Engineer: How does a small helical binder grip a surface where greasy side chains lie among positive charges and exposed loop backbone? That is the problem at this site on the E3 ubiquitin-protein ligase RNF181, isoform X2, from Marmota.

The target sequence is: MDLEDLGLVVDWDHHLPPPAAKAVVESLPRTVISGSQAELKCPVCLLEFEEQETVIEMPCHHLFHSNCILPWLSKTNSCPLCRHELPTDDDTYEEHRRDKARKQQQQHRLENLHGAMYT

The starting binder is: SRKMRLMAMIREIYRRLERLDPHAGLQAEMMIENLERNGASEERLERTRRFLRDLLEEVERAN

Predicted complex (target, then binder):
Amino acid sequence: MDLEDLGLVVDWDHHLPPPAAKAVVESLPRTVISGSQAELKCPVCLLEFEEQETVIEMPCHHLFHSNCILPWLSKTNSCPLCRHELPTDDDTYEEHRRDKARKQQQQHRLENLHGAMYT
Amino acid sequence: SRKMRLMAMIREIYRRLERLDPHAGLQAEMMIENLERNGASEERLERTRRFLRDLLEEVERAN
């Protein structure tokens, strides 16, 4: 029996992350579609963008209709296409992300040290 | 009707995706909600079915 079975720890690796932070979503860049961008399709609805329409751009640079990405980000914090994550308002989840990044960085440093010692 | 058959196929793919990959399941769910909200043509339904079928094959290969 593990801690998740007792309701003591959320296993974020098996659940969708929480919604993106409201302030972050509100601050996402709006991009006006021009030129070759009109040949792109929104990954949510699969409809082509219109010339001169305003769309939302994720930090990974993927583009979406506002009516497509805003409902998505109200449910989880990631890009639908590449899973790039935005910050959340969930402090527990954000601690989980920092702890995971710290442990991965520590493991990477140890692997680099061991490799250098045996050349 | 053909539209009803296409939607049934799309929903079946959605059910398989959500069991295998919650992110892909949400992706399919949002596509279905968009189709229902806007009254999709047969062409759009067929395009969505093909997209989700390809996604399911990718998810199944990863599992």

Analyst: It has to cover the nonpolar patches while offering partners to the polar groups it buries. All the structures and outcomes here are computed, and none is measured.

Engineer: The binder's Asp21, in a loop, forms a salt bridge with target Arg83. What happens with glycine in place of Asp21?

Analyst: The predicted effect is strongly negative. Glycine makes no lasting contact, and binder His23 loses its hydrogen bond to the backbone of target Cys79. Removing the charge pair, and perhaps loosening the loop, probably unsettles this end of the interface.

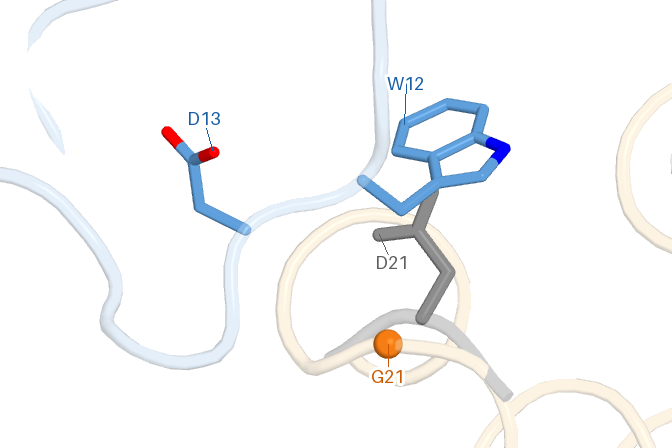
Glycine in place of Asp21 near target Trp12 and Asp13, with the old binder laid onto the new pose, the old side chain gray, the new residue orange and target residues blue. Here and below, any dashes link polar atoms that lie close in one sampled model; the discussion ignores those that don't recur across predictions.

Engineer: Leu26, in the binder's second helix, rests against target Leu16, Trp72, Lys75 and Thr76. What about valine in place of Leu26?

Analyst: That is predicted to diminish binding sharply. Valine keeps Trp72 and Lys75 but misses Leu16 and Thr76. Binder Asn34 and Arg44 pick up target Cys45, while His23 again loses its Cys79 bond. Valine may be too short here, and its branching suits helices less well.

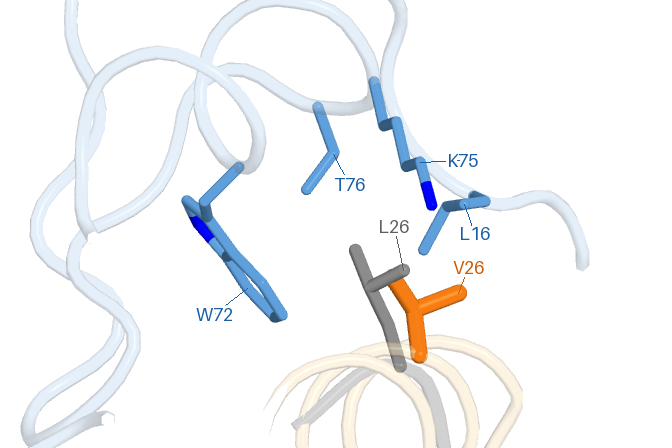
Valine in place of Leu26, with target Leu16, Trp72, Lys75 and Thr76.

Engineer: Further along that helix, Met31 touches target Val44 and Leu46. How does tryptophan in place of Met31 fare?

Analyst: Its predicted effect is heavily negative. The mutant cannot be placed reliably, so its contacts are unknown. A rigid double ring may not fit where flexible methionine does.

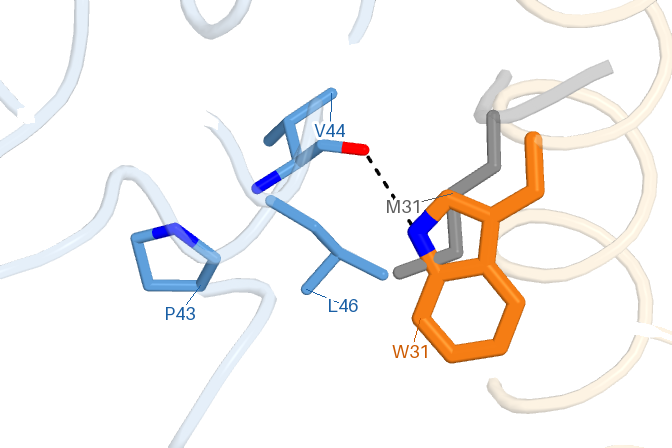
Tryptophan in place of Met31, with target Pro43, Val44 and Leu46.

Engineer: Binder His23 lies against target Trp72, Pro80 and Arg83, and hydrogen-bonds to Ser78, Arg83 and the Cys79 backbone. Suppose we put asparagine in place of His23?

Analyst: This mutation is predicted to diminish binding greatly. Only a contact with Arg83 survives, and binder Met31 loses target Val44. The small amide apparently cannot reproduce the ring's combination of packing and hydrogen bonding.

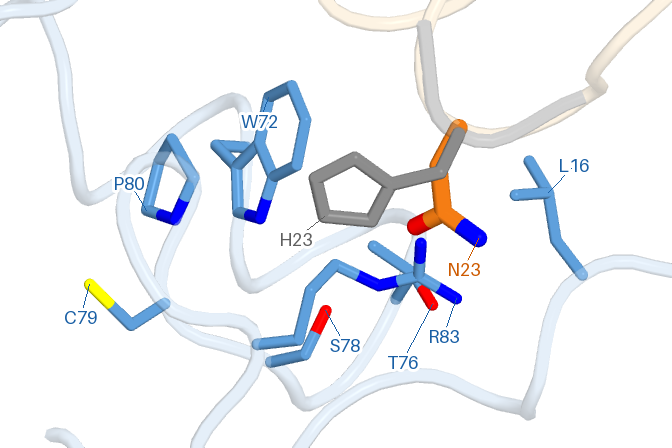
Asparagine in place of His23, with target Trp72, Ser78, Cys79, Pro80 and Arg83.

Engineer: Back at the salt bridge with target Arg83, what does proline in place of Asp21 do?

Analyst: The predicted effect is negative and large, and the mutant's position on the target is uncertain. Proline removes the charge and restricts the backbone, and either could be responsible.

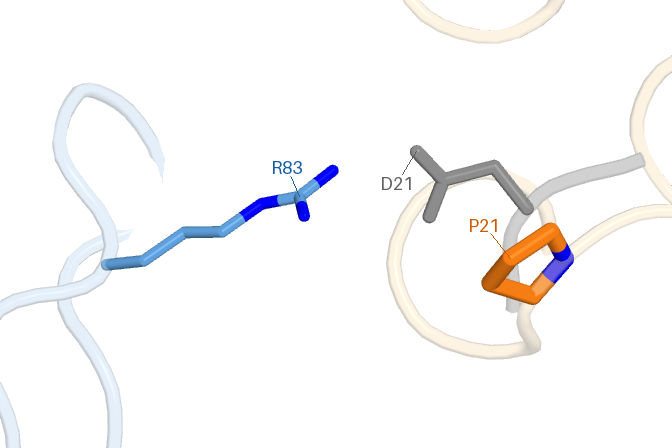
Proline in place of Asp21, with target Arg83.

Engineer: And arginine in place of His23, the ring set among target Trp72, Pro80 and Arg83?

Analyst: It is predicted to diminish binding. Arginine touches target Leu16, Trp72 and Arg83 and bonds to Ser78 and the Cys79 and Pro80 backbone, but it brings positive charge near Arg83. The Asp21 salt bridge disappears, and binder Met30 and Met31 lose some packing. Repulsion plausibly outweighs the hydrogen bonds.

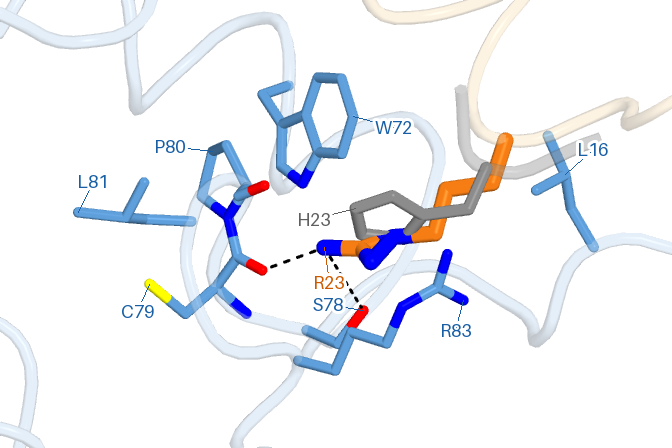
Arginine in place of His23, with target Leu16, Trp72, Ser78, Pro80 and Arg83.

Engineer: What about serine in place of Asp21, the partner of target Arg83?

Analyst: Here the predicted effect is steeply negative. Serine finds no stable partner, binder His23 loses target Ser78, and binder Met30 loses target Lys75. A short, neutral hydroxyl seems no substitute for a carboxylate.

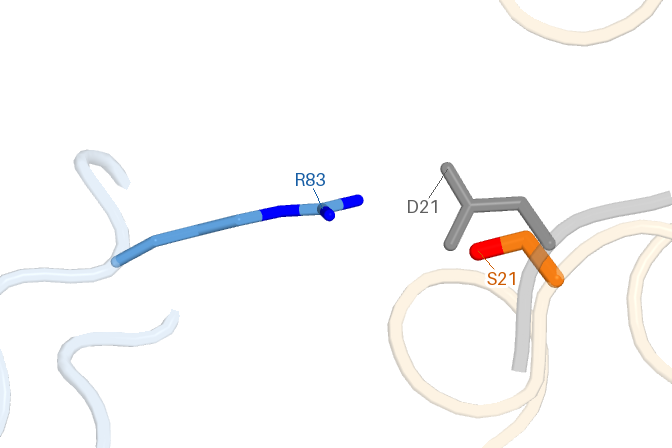
Serine in place of Asp21, with target Arg83.

Engineer: Gln27, in the second helix, touches only target Trp72. What comes of methionine in place of Gln27?

Analyst: It is predicted to boost binding, and this mutant becomes the running best. Methionine contacts target Pro43 and Pro80 as well as Trp72. Binder His23 trades its hydrogen bonds to Cys79 and Arg83 for one to the Pro80 backbone. These nonpolar surroundings likely suit a greasy chain better than an amide.

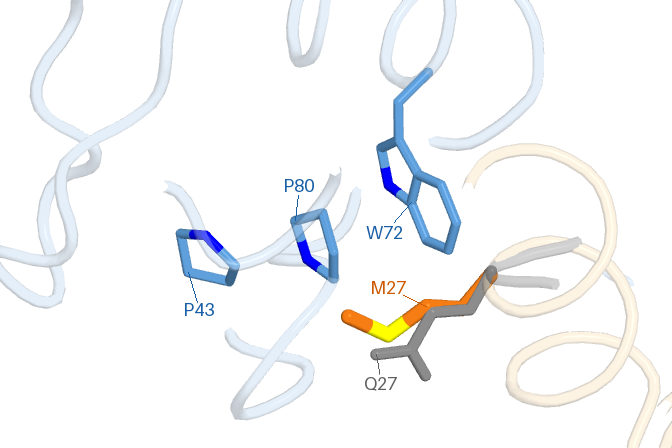
Methionine in place of Gln27, with target Pro43, Trp72 and Pro80.

Engineer: In that design, Asn34 on the same helix meets target Cys45. What follows from arginine in place of Asn34?

Analyst: The predicted effect is neutral, so Asn34 stays. Arginine reaches target Asn67 and Cys68 instead, hydrogen-bonding to the Asn67 backbone. It seems to exchange one modest attachment for another.

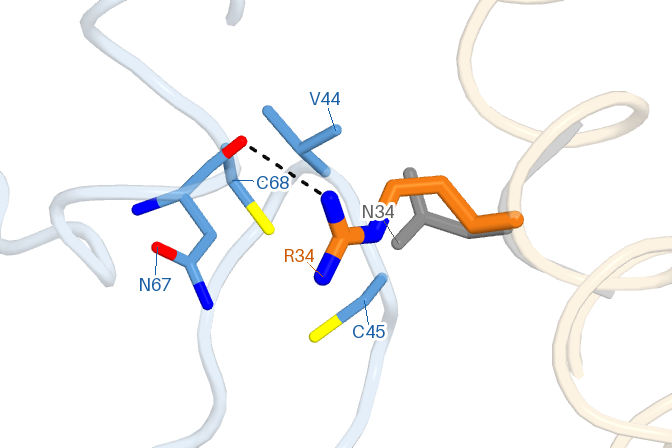
Arginine in place of Asn34, with target Cys45, Asn67 and Cys68.

Engineer: With Met27 present, binder His23 still touches target Trp72, Pro80 and Arg83, and bonds to Ser78 and the Pro80 backbone. How does arginine in place of His23 do now?

Analyst: The predicted effect is again negative. Arginine keeps that packing, adds target Leu16 and bonds to the Cys79 and Pro80 backbone. Yet it sits close to Arg83, and the Asp21 salt bridge breaks once more. The repeat supports charge conflict as the explanation.

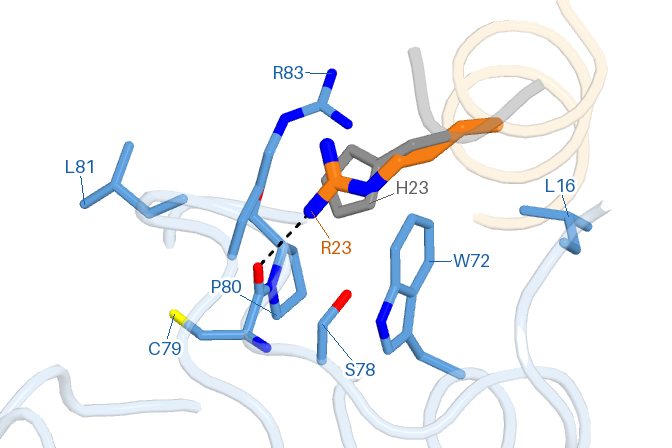
Arginine in place of His23 in the Met27 binder, with target Leu16, Trp72, Cys79, Pro80 and Arg83.

Engineer: Binder Met27 lies against target Pro43, Trp72 and Pro80. What about leucine in place of Met27?

Analyst: The predicted effect is positive, making this the running best. Leucine keeps Trp72 and touches target Val44 instead of the prolines. The contacts alone don't explain the gain, though leucine may fit more snugly, with less flexibility to lose on binding.

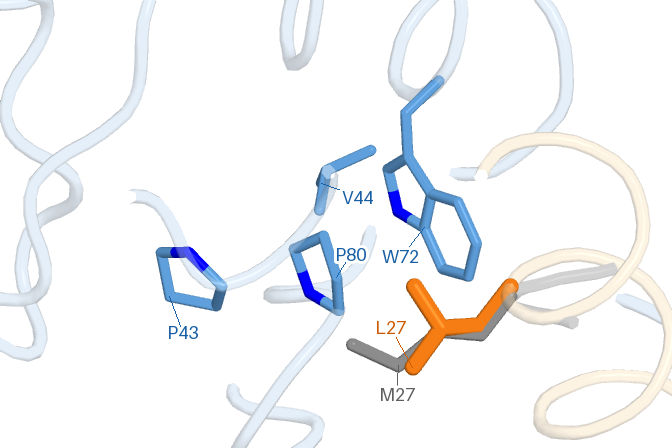
Leucine in place of Met27, with target Pro43, Val44, Trp72 and Pro80.

Engineer: Arg5, in the binder's first helix, has no regular contact with the target. What does methionine in place of Arg5 change?

Analyst: Predicted binding is essentially unchanged, and Arg5 remains. Methionine finds no partner either, presumably because the position lies away from the interface.

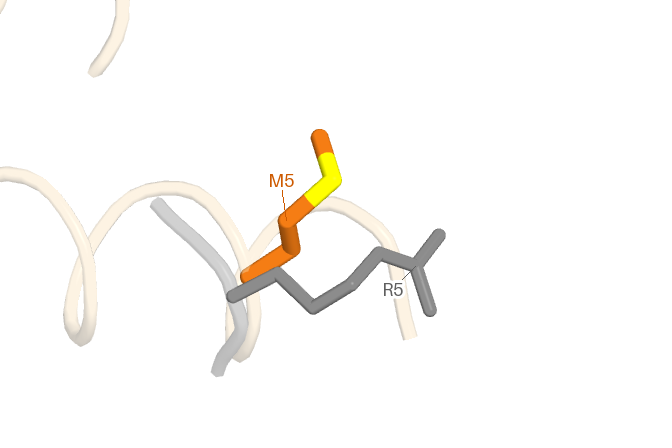
Methionine in place of Arg5, with no target residue near enough to draw.

Engineer: In the third helix, Arg47 touches target Lys41 and Leu46 and hydrogen-bonds to the Leu46 backbone. And with phenylalanine in place of Arg47?

Analyst: The mutation is predicted to leave binding about level and is not kept. The ring retains both packing partners without the hydrogen bond, and binder Thr48 gains contact with Leu46. Nonpolar contact may offset the missing bond.

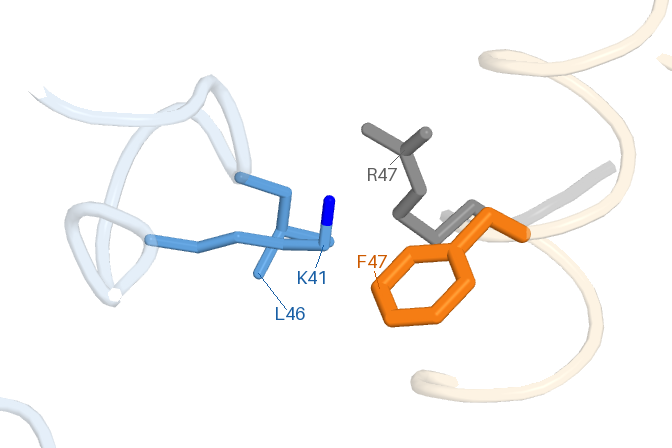
Phenylalanine in place of Arg47, with target Lys41 and Leu46.

Engineer: Binder Leu26 now touches target Leu16, Trp72 and Lys75. How about glutamine in place of Leu26?

Analyst: Its predicted effect is negligible, so leucine stays. Glutamine holds Leu16 and Trp72 but loses Lys75. Binder Leu27 shifts from target Val44 to Pro80, and binder Phe51 gains target Leu81. Reach may matter more than greasiness here, although the valine mutant came from an earlier design.

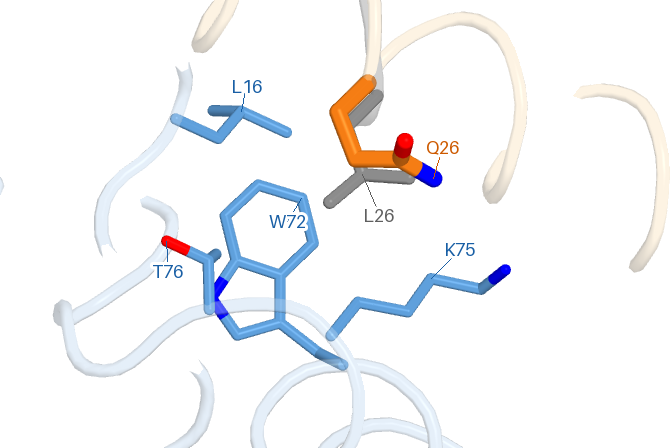
Glutamine in place of Leu26, with target Leu16, Trp72, Lys75 and Thr76.

Engineer: The running best still pairs Asp21 with target Arg83. What happens with histidine in place of Asp21?

Analyst: That mutation is predicted to diminish binding severely, even though histidine hydrogen-bonds to Arg83. A hydrogen bond without the opposing charge appears insufficient.

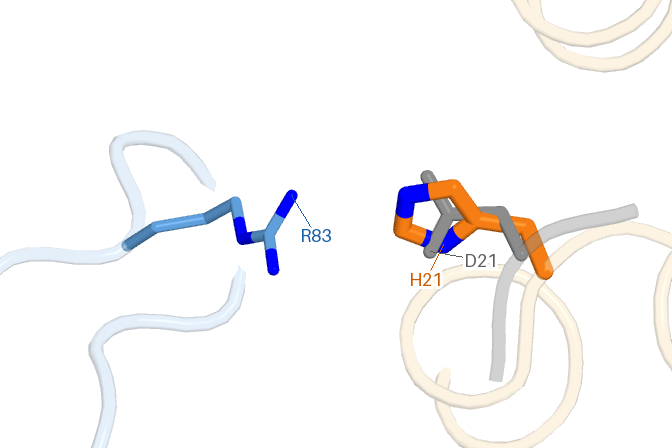
Histidine in place of Asp21, with target Arg83.

Engineer: And asparagine in place of Asp21, at that same salt bridge?

Analyst: The predicted effect is negative, though milder than with histidine. Asparagine only grazes target Arg83. Binder His23 loses its bond to target Ser78, while binder Leu26 gains target Thr76. Since asparagine has nearly aspartate's shape, this is the clearest hint that the charge itself matters.

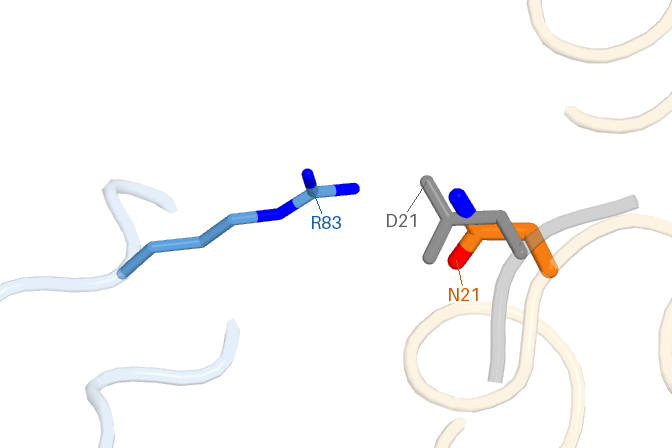
Asparagine in place of Asp21, with target Arg83.

Engineer: Phe51, in the third helix, leans on target Leu46. What does tyrosine in place of Phe51 give?

Analyst: No appreciable change is predicted, and Phe51 stays. Tyrosine keeps Leu46, although binder Asn34 loses target Cys45 and binder Arg47 stops packing against Leu46. The shared ring probably does the work, with the hydroxyl adding little.

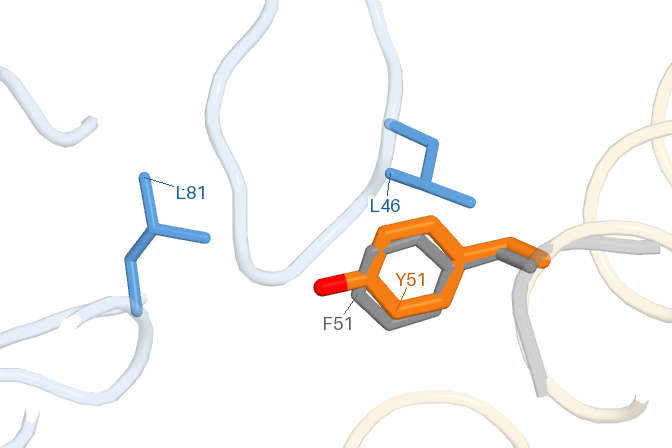
Tyrosine in place of Phe51, with target Leu46 and Leu81.

Engineer: On that helix, binder Arg44 touches target Leu47 and hydrogen-bonds to the backbone of target Cys45. What about lysine in place of Arg44?

Analyst: The mutation is predicted to diminish binding. Lysine keeps both interactions, and only binder Asn34's contact with Cys45 goes. That hardly explains it, because the tyrosine mutant loses the same contact with no predicted cost. Arginine's broad, flat tip may simply fit better.

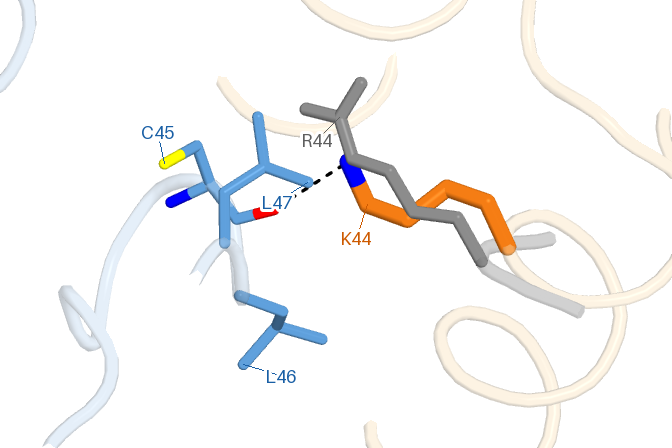
Lysine in place of Arg44, with target Cys45, Leu46 and Leu47.

Engineer: Binder Thr48, nearby, just brushes target Leu46. How does aspartate in place of Thr48 fare?

Analyst: The predicted effect is about nil, and the mutation is not adopted. Aspartate is equally marginal against Leu46. Binder Arg47 sits near the like charge of target Lys41, and binder Asn34 loses target Cys45. Position 48 seems too peripheral to matter much.

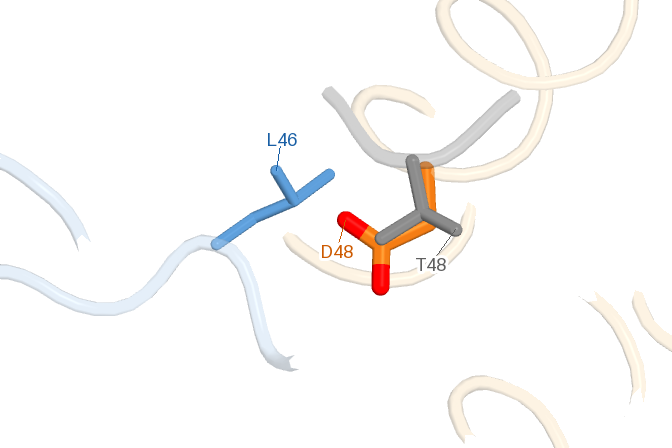
Aspartate in place of Thr48, with target Leu46.

Engineer: Which design comes out best overall?

Analyst: The one with leucine in place of Gln27, reached by way of methionine. That single difference is predicted to boost binding greatly over the start, and the interface is modelled with confidence.

Its sequence is: SRKMRLMAMIREIYRRLERLDPHAGLLAEMMIENLERNGASEERLERTRRFLRDLLEEVERAN

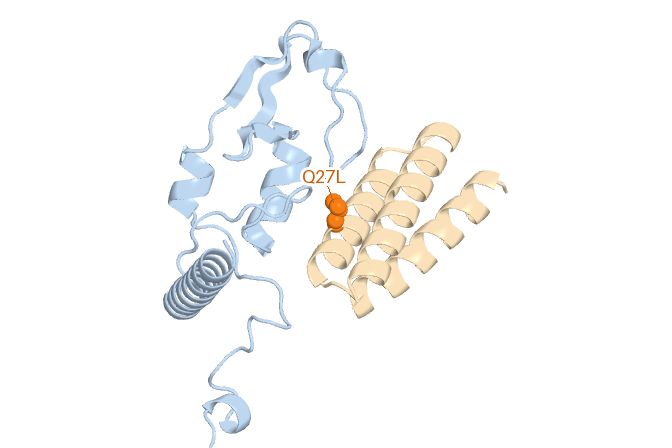
The final complex, with the target pale blue, the binder pale orange and the changed side chain, Leu27, as orange spheres.

Engineer: So what does this target want from a binder?

Analyst: The predictions favor a nonpolar second helix laid across target Trp72 and its neighbours, with a polar anchor at target Arg83. That anchor is binder Asp21, whose negative charge no tested replacement makes up for, together with His23, which both packs and hydrogen-bonds.

Binder position 27 prefers a hydrophobic side chain, with leucine ahead of methionine and both ahead of glutamine. Position 26 appears to need leucine or glutamine's reach toward target Leu16. Met31 covers target Val44 and Leu46, while Pro22 and Met30 add contacts whose worth is untested. On the third helix, arginine is favored at 44, and either phenylalanine or tyrosine serves at 51. Positions 5, 34, 47 and 48 each tolerate the one mutation tried.

The predictions argue against removing the charge at 21, putting asparagine or positively charged arginine at 23, shortening 26 to valine, enlarging 31 to tryptophan, or assuming that lysine can stand in for arginine at 44.